A loop proline, just past a histidine-rich stretch, marks the surface considered here on homogentisate 1,2-dioxygenase from Acetobacteraceae. The binder is a nanobody. All structures and binding effects that follow are computed, not measured.

Target sequence: MARVKQFLRLTALFACAGFYPVGTGWAAEHTAQCTQHPAPALPPALAPWTSPTPVSAATQPDGLNVALLTVGKAAQVTLHPTTDIQYSVRPEAPGGKVSSGGLLAFDTPDAGTYRVMLSGRAWLDVIAQGKVTDSTHHQHGPACSGIGKMVDFTLPAGRQTIQISGSGTPTLEVMVIKVQ

Starting nanobody: QVQLQESGGGLVQAGGSLRLSCAASERLSIGSAMGWFRQGPGKEREFAAAIDFLFGMTYYADSVKGRFTISRDNDKNTVYLQMNSLKPDDTAVYYCAANRKFDMDTIRERDKYDYWGQGTQVTVSS

Backbone model:
Amino acid sequence: MARVKQFLRLTALFACAGFYPVGTGWAAEHTAQCTQHPAPALPPALAPWTSPTPVSAATQPDGLNVALLTVGKAAQVTLHPTTDIQYSVRPEAPGGKVSSGGLLAFDTPDAGTYRVMLSGRAWLDVIAQGKVTDSTHHQHGPACSGIGKMVDFTLPAGRQTIQISGSGTPTLEVMVIKVQ
Amino acid sequence: QVQLQESGGGLVQAGGSLRLSCAASERLSIGSAMGWFRQGPGKEREFAAAIDFLFGMTYYADSVKGRFTISRDNDKNTVYLQMNSLKPDDTAVYYCAANRKFDMDTIRERDKYDYWGQGTQVTVSS
Repeated sequence: MARVKQFLRLTALFACAGFYPVGTGWAAEHTAQCTQHPAPALPPALAPWTSPTPVSAATQPDGLNVALLTVGKAAQVTLHPTTDIQYSVRPEAPGGKVSSGGLLAFDTPDAGTYRVMLSGRAWLDVIAQGKVTDSTHHQHGPACSGIGKMVDFTLPAGRQTIQISGSGTPTLEVMVIKVQ
Repeated sequence: QVQLQESGGGLVQAGGSLRLSCAASERLSIGSAMGWFRQGPGKEREFAAAIDFLFGMTYYADSVKGRFTISRDNDKNTVYLQMNSLKPDDTAVYYCAANRKFDMDTIRERDKYDYWGQGTQVTVSS
């Protein structure tokens, strides 16, 4: 009875298997690999990545004083619906109505190259001295590290603003480190 | 400005082992990588191994994977290449290389390295 039901052939939902996930399936496939091949231990400078502390992103520039990241520490950032956000500068990739984003600030004690690391996909714009700063480099994170994206910026000393846009998730782990 | 000094090369019989060292003249930042390239007779200089300073991940050419191990000293100025199960085809001048900013996708590319040592000869006899 059940064997006659092409359900085994429909469990050939192998249509699903034949649905070669186009990039989005990448995340699910990546997670399965990480169960079998766990990430290497992080070096001391990145140990905080595994112990993020909560931060709520601001929805407008006036909220930045309570939406602070600390260079060298990881944050679990709560984002907000894109439609609720008043960015100080229009993001390069603003995202759709069902995406999330927000604003954060951090202090750079010295000029240098800083790396912003994210757990997932989102767009980053960094504002320094009132102007959007071009990124100098970007790359994906190591497989199975929990770091999905890394973006480098050359920044002066002072308070910097991060604009996050186009996130498909309402939370995101974020960490800023100085690499040069 | 960064100077790299290799040591540990020499003559060894096939199946033997050697350990190369490379000391950097100054501390490299966490965004750096160091690695080893090699140039055999009549060949171009090719990637052998690298280690990044941010994640401590190691990278190997397929031809050496499982036989060579790159590691870094805790003082962070020296990298090592442990070469086991050596074959005559491993005969080459081995060059230490460094950069100040690595990218995981291009860490194997020779032109992404800014600083080079003088090289050390490794000869593997039959």

Numbering runs sequentially along each chain, not by an antibody scheme. Each variant is compared with the parent sequence, the best design up to that point.

The first variant makes G31S in CDR1 and D103S in CDR3. The starting nanobody has no reliable placement on the target, so neither old residue has assignable contacts. The pair is predicted to be deleterious. The variant cannot be placed either, leaving no structural explanation, and the parent sequence stays.

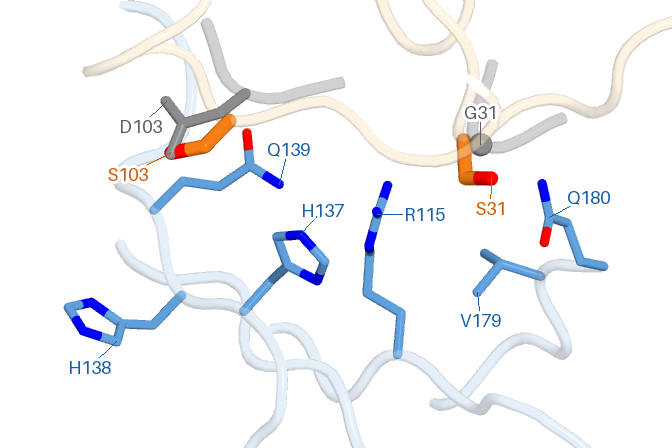
G31S and D103S near target Arg115, His137, Gln139 and Val179, with old side chains gray, new ones orange and target residues blue. These views use one predicted model apiece and draw its polar contacts as dashes; the text follows the consensus of the predictions, so the two can differ.

Next, K101L and K112E replace two CDR3 lysines, again with no known contacts. These changes are predicted to strengthen binding greatly. A well-defined complex appears, in which Leu101 rests against target Thr113, Val179 and Gln180, while Glu112 makes no lasting contact. Leucine plausibly suits the methyl groups of threonine and valine better than a charged lysine does, although an indirect contribution from K112E cannot be excluded. Both changes enter the parent sequence.

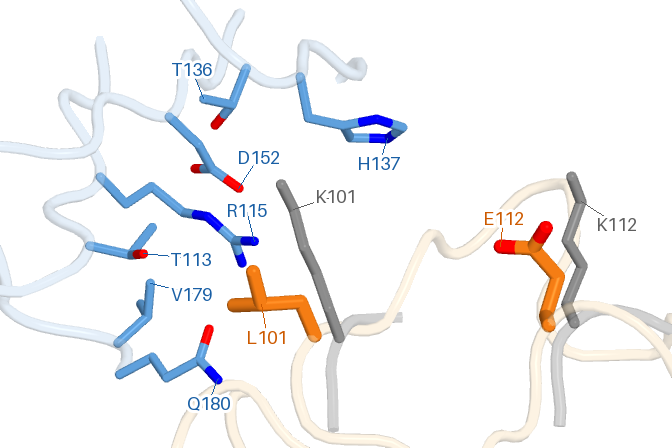
K101L and K112E, with target Thr113, Arg115, Val179 and Gln180.

F55I and D103V alter two parts of this interface. In CDR2, Phe55 nestles among target Leu46, Pro142, Ile147 and Met150. Binder Asp103 hydrogen-bonds to target His137 and also touches Gln139. The variant is predicted to be strongly deleterious, and its placement becomes uncertain. Isoleucine may not fill the ring's space, and valine's side chain cannot hydrogen-bond.

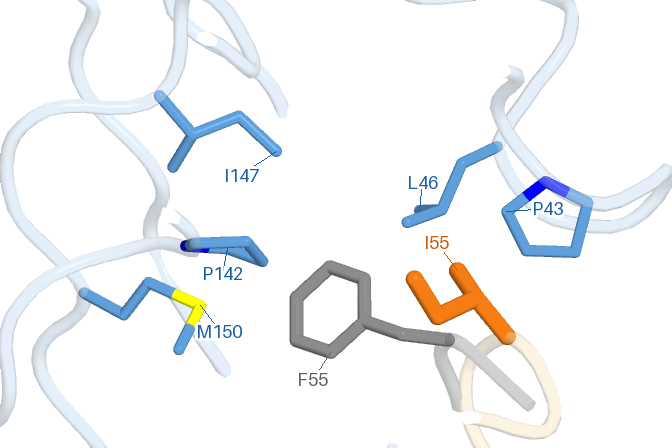
F55I laid onto the parent's pose, beside target Leu46, Pro142, Ile147 and Met150.

F55L changes the same ring, while L101T changes the leucine lying against target Thr113, Val179 and Gln180. Binding is predicted to weaken sharply, and no dependable complex forms. Both substitutions shrink a nonpolar side chain, which probably leaves the target's hydrophobic patches less well covered.

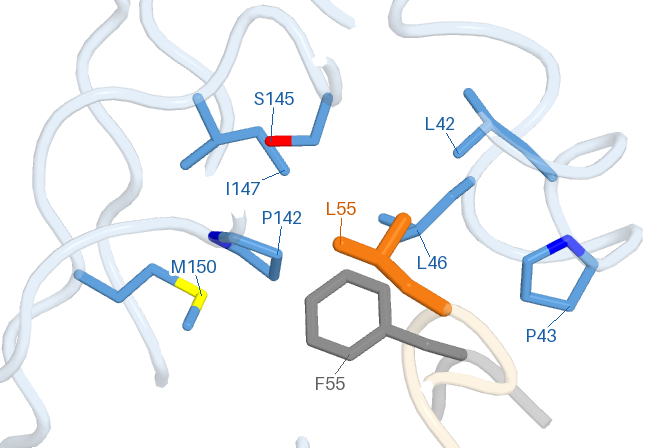
F55L with target Leu46, Pro142, Ile147 and Met150.

Within CDR2, F55R is paired with M57L. Both old residues touch target Pro142. The combination is predicted to be highly deleterious, with no settled binding mode. A likely cost is bringing arginine's charge into a nonpolar hollow, though the pair does not separate the two effects.

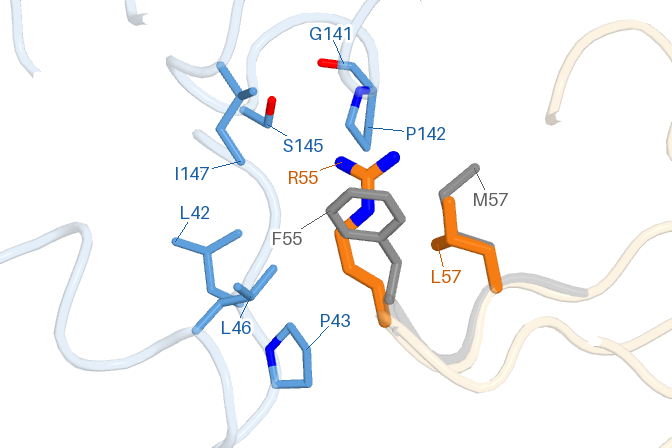
F55R and M57L overlaid on the parent's pose, near target Leu46, Gly141, Pro142 and Ile147.

F55Y adds a hydroxyl to the ring in that hollow, and D103Q replaces the aspartate bonded to target His137. Together they are predicted to weaken binding. Tyr55 keeps target Leu46, Pro142 and Met150 but loses Ile147, while Gln103 hydrogen-bonds to target Arg115, Gln139 and Asp152. Other contacts form too, yet binder Gly31 loses its backbone bond to target Val179, and binder Leu54 and Arg100 leave target Ile177 and Gln180, respectively. The new polar bonds apparently do not repay the disturbed fit.

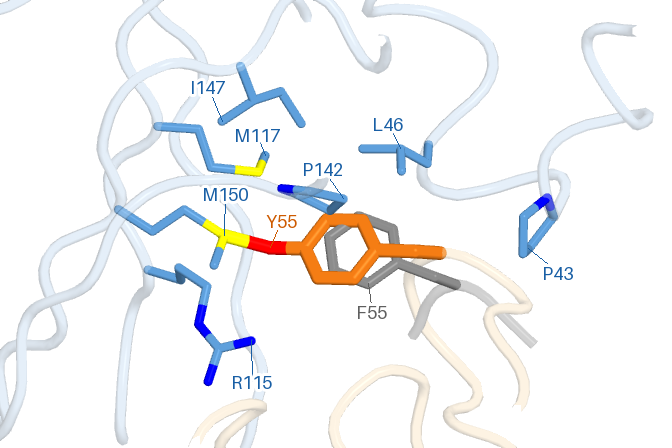
F55Y among target Leu46, Arg115, Pro142, Ile147 and Met150.

S29R replaces a CDR1 serine that hydrogen-bonds to the backbone of target Val179, and L101E replaces the leucine packed against that same valine. The predicted effect is strongly deleterious, and the nanobody no longer has a clear position. Arginine may be too long to mimic serine, and glutamate puts a charge on a partly nonpolar patch.

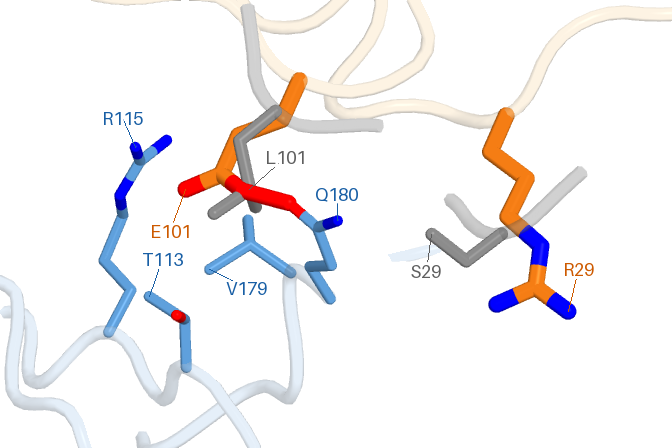
S29R and L101E with target Thr113, Arg115, Val179 and Gln180.

M57L and M104L exchange two methionines for leucines. Met57 touches target Pro142, while Met104 lies over target Gly141 and Pro142 and bonds through its backbone to Gln139. This variant is predicted to be beneficial. The leucines make the same contacts, so the contacts alone do not explain the gain. Being less flexible, leucine may give up less freedom on binding. Both changes join the parent sequence, and the acceptance of M57L here suggests that arginine was the problem in its earlier pairing.

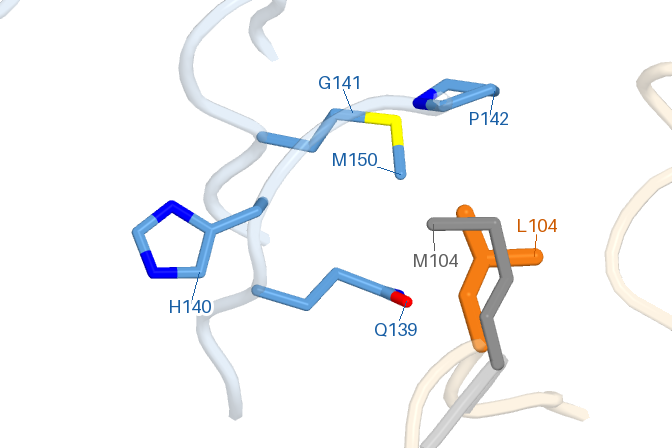
M104L beside target Gln139, His140, Gly141 and Pro142.

On this new background, F55Y accompanies R100E. Phe55 still occupies its hollow, and Arg100 in CDR3 leans on target Gln180. The changes are predicted to weaken binding greatly. No trustworthy arrangement remains to inspect, so the added hydroxyl, the charge reversal or both could be responsible.

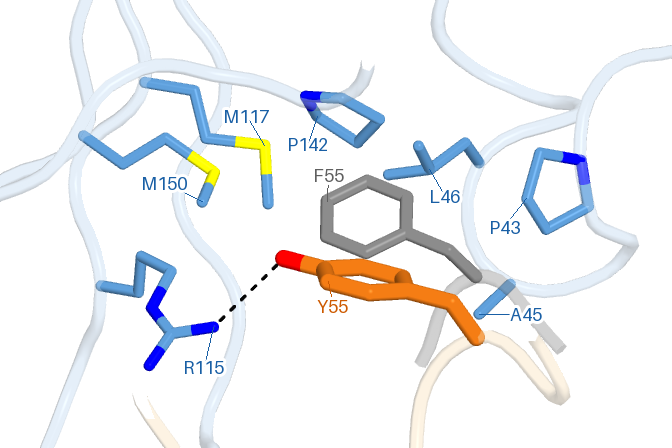
F55Y near target Ala45, Leu46, Pro142 and Met150.

L57P and L104G replace the two leucines that meet target Pro142. This pair is predicted to be severely deleterious, leaving the complex undefined. Proline restricts the backbone, whereas glycine loosens it and removes the side chain, so both loop shape and packing may suffer.

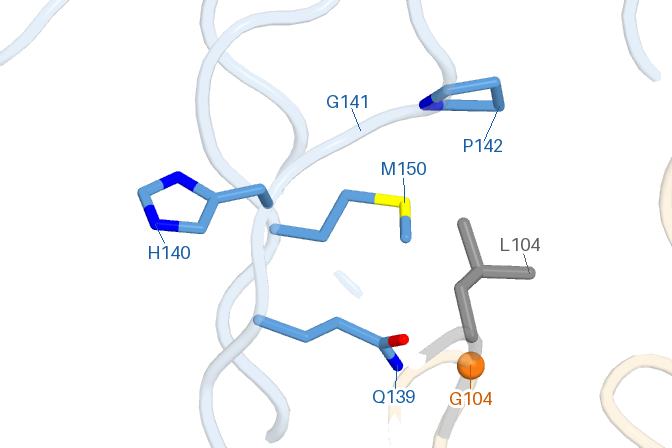
L104G superimposed on the parent's pose, with target Gln139, Gly141 and Pro142.

L101Y and F102E change neighbors in CDR3. Leu101 contacts target Thr113, Val179 and Gln180, and the backbone of Phe102 bonds to target Gln139. Binding is predicted to weaken substantially. Tyr101 leaves target Val179 and hydrogen-bonds to Thr136 and Asp152, while Glu102 keeps the backbone bond and forms a salt bridge with target Arg115. Binder Leu104 also loses target Gly141. Polar groups must shed water to pair up, so these bonds may be worth less than the packing they displace.

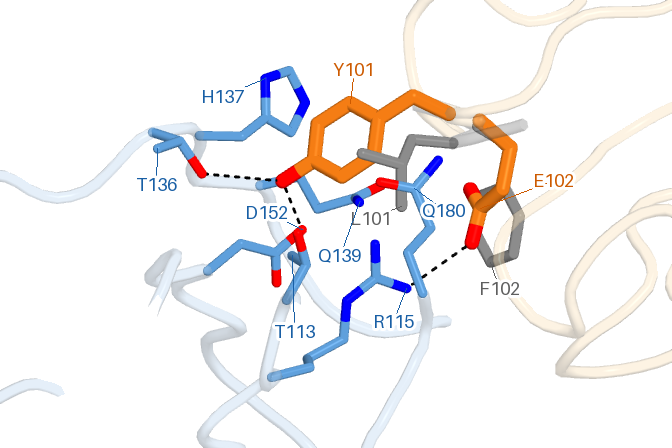
L101Y and F102E with target Thr113, Arg115, Thr136, Gln139 and Asp152.

G31L adds a side chain where the binder's backbone pairs with that of target Val179, and L54Q replaces a leucine touching target Leu46 and Ile177. The variant is predicted to be strongly deleterious and cannot be positioned reliably. Added bulk could obstruct the close backbone approach, while glutamine is probably a poor partner for two aliphatic residues.

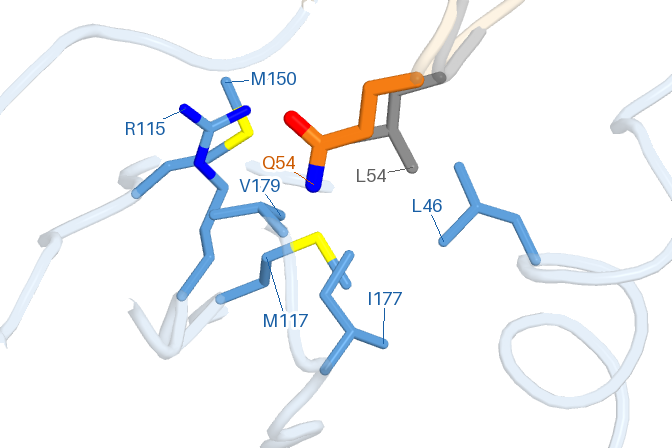
L54Q laid onto the parent's pose, near target Leu46, Met150, Ile177 and Val179.

In I30W and D103R, the outgoing isoleucine touches target Val179 and the aspartate hydrogen-bonds to target His137. These changes are predicted to weaken binding by a wide margin. Trp30 lies against target Ala45 and Ile177 instead, and Arg103 touches the histidine without bonding to it. The larger side chains seem unable to reproduce the original interactions.

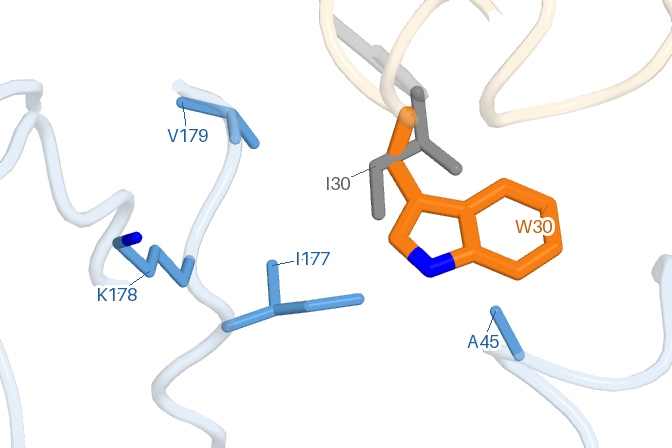
I30W with target Ala45, Ile177, Lys178 and Val179.

F55Y, in the nonpolar hollow, now comes with R100K, at the contact with target Gln180. The pair is predicted to be highly deleterious. Tyr55 again lacks target Ile147, Lys100 only grazes Gln180, and binder Leu101 loses target Thr113. Keeping a ring and a positive charge is apparently insufficient when the detailed fit changes.

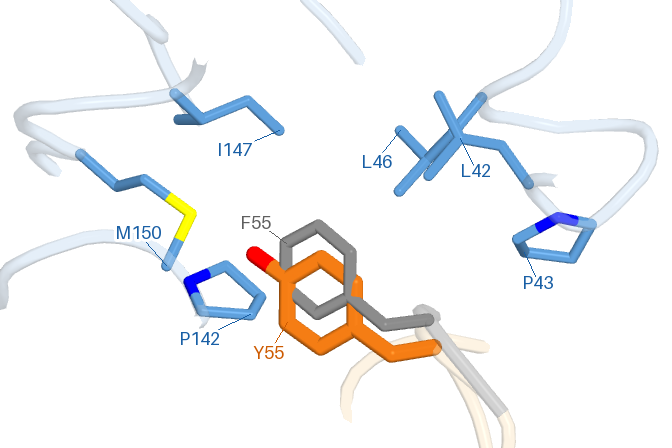
F55Y beside target Pro43, Leu46, Pro142, Ile147 and Met150.

S29I replaces the serine bonded to target Val179, and L104N replaces the leucine covering target Gly141 and Pro142. Binding is predicted to weaken greatly. Ile29 touches target Gln180 but cannot make serine's bond. Asn104 keeps its backbone bond and trades its packing for hydrogen bonds to target Gln139 and the His140 backbone. Further bonds appear nearby, but binder Arg100 and Leu101 lose target Gln180 and Thr113, respectively. Again, extra polar contacts seem a poor exchange for the existing fit.

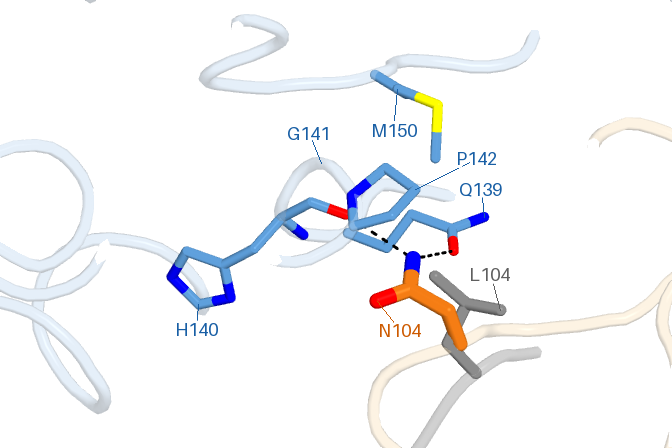
L104N with target Gln139, His140, Gly141 and Pro142.

The best design overall carries M57L, K101L, M104L and K112E. It has a confidently modelled interface and is predicted to bind far better than the starting nanobody.

Final sequence: QVQLQESGGGLVQAGGSLRLSCAASERLSIGSAMGWFRQGPGKEREFAAAIDFLFGLTYYADSVKGRFTISRDNDKNTVYLQMNSLKPDDTAVYYCAANRLFDLDTIRERDEYDYWGQGTQVTVSS

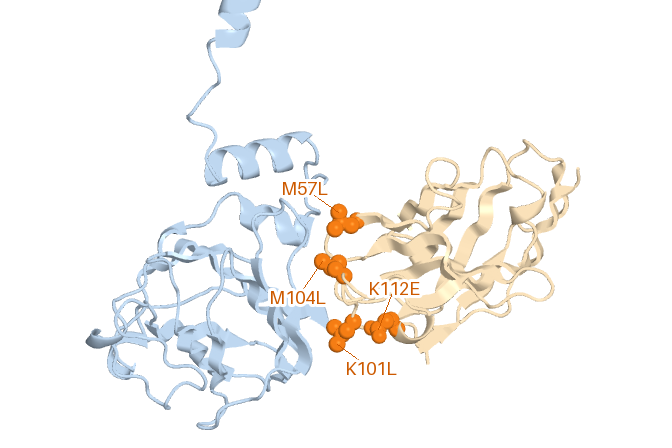
The whole final complex, with the target pale blue, the binder pale orange and side chains that differ from the start as orange spheres.

For this target, the predictions favor close nonpolar packing supported by backbone hydrogen bonds. In CDR2, that means phenylalanine at 55 among target Leu46, Pro142, Ile147 and Met150, flanked by leucines at 54 and 57. In CDR3, it means Leu101 against target Thr113 and Val179, Leu104 over target Gly141 and Pro142, and Arg100 beside target Gln180. The polar anchors are small Ser29 and Gly31 at the backbone of target Val179, Asp103 at target His137, and the backbones of binder residues 102 and 104 at target Gln139.

Because changes come in pairs, each individual preference is an inference. Still, every variant that replaces Phe55 or Asp103 fares worse. The predictions also argue against bulk at binder positions 29 to 31, and against polar replacements for the interface leucines, even when they add hydrogen bonds.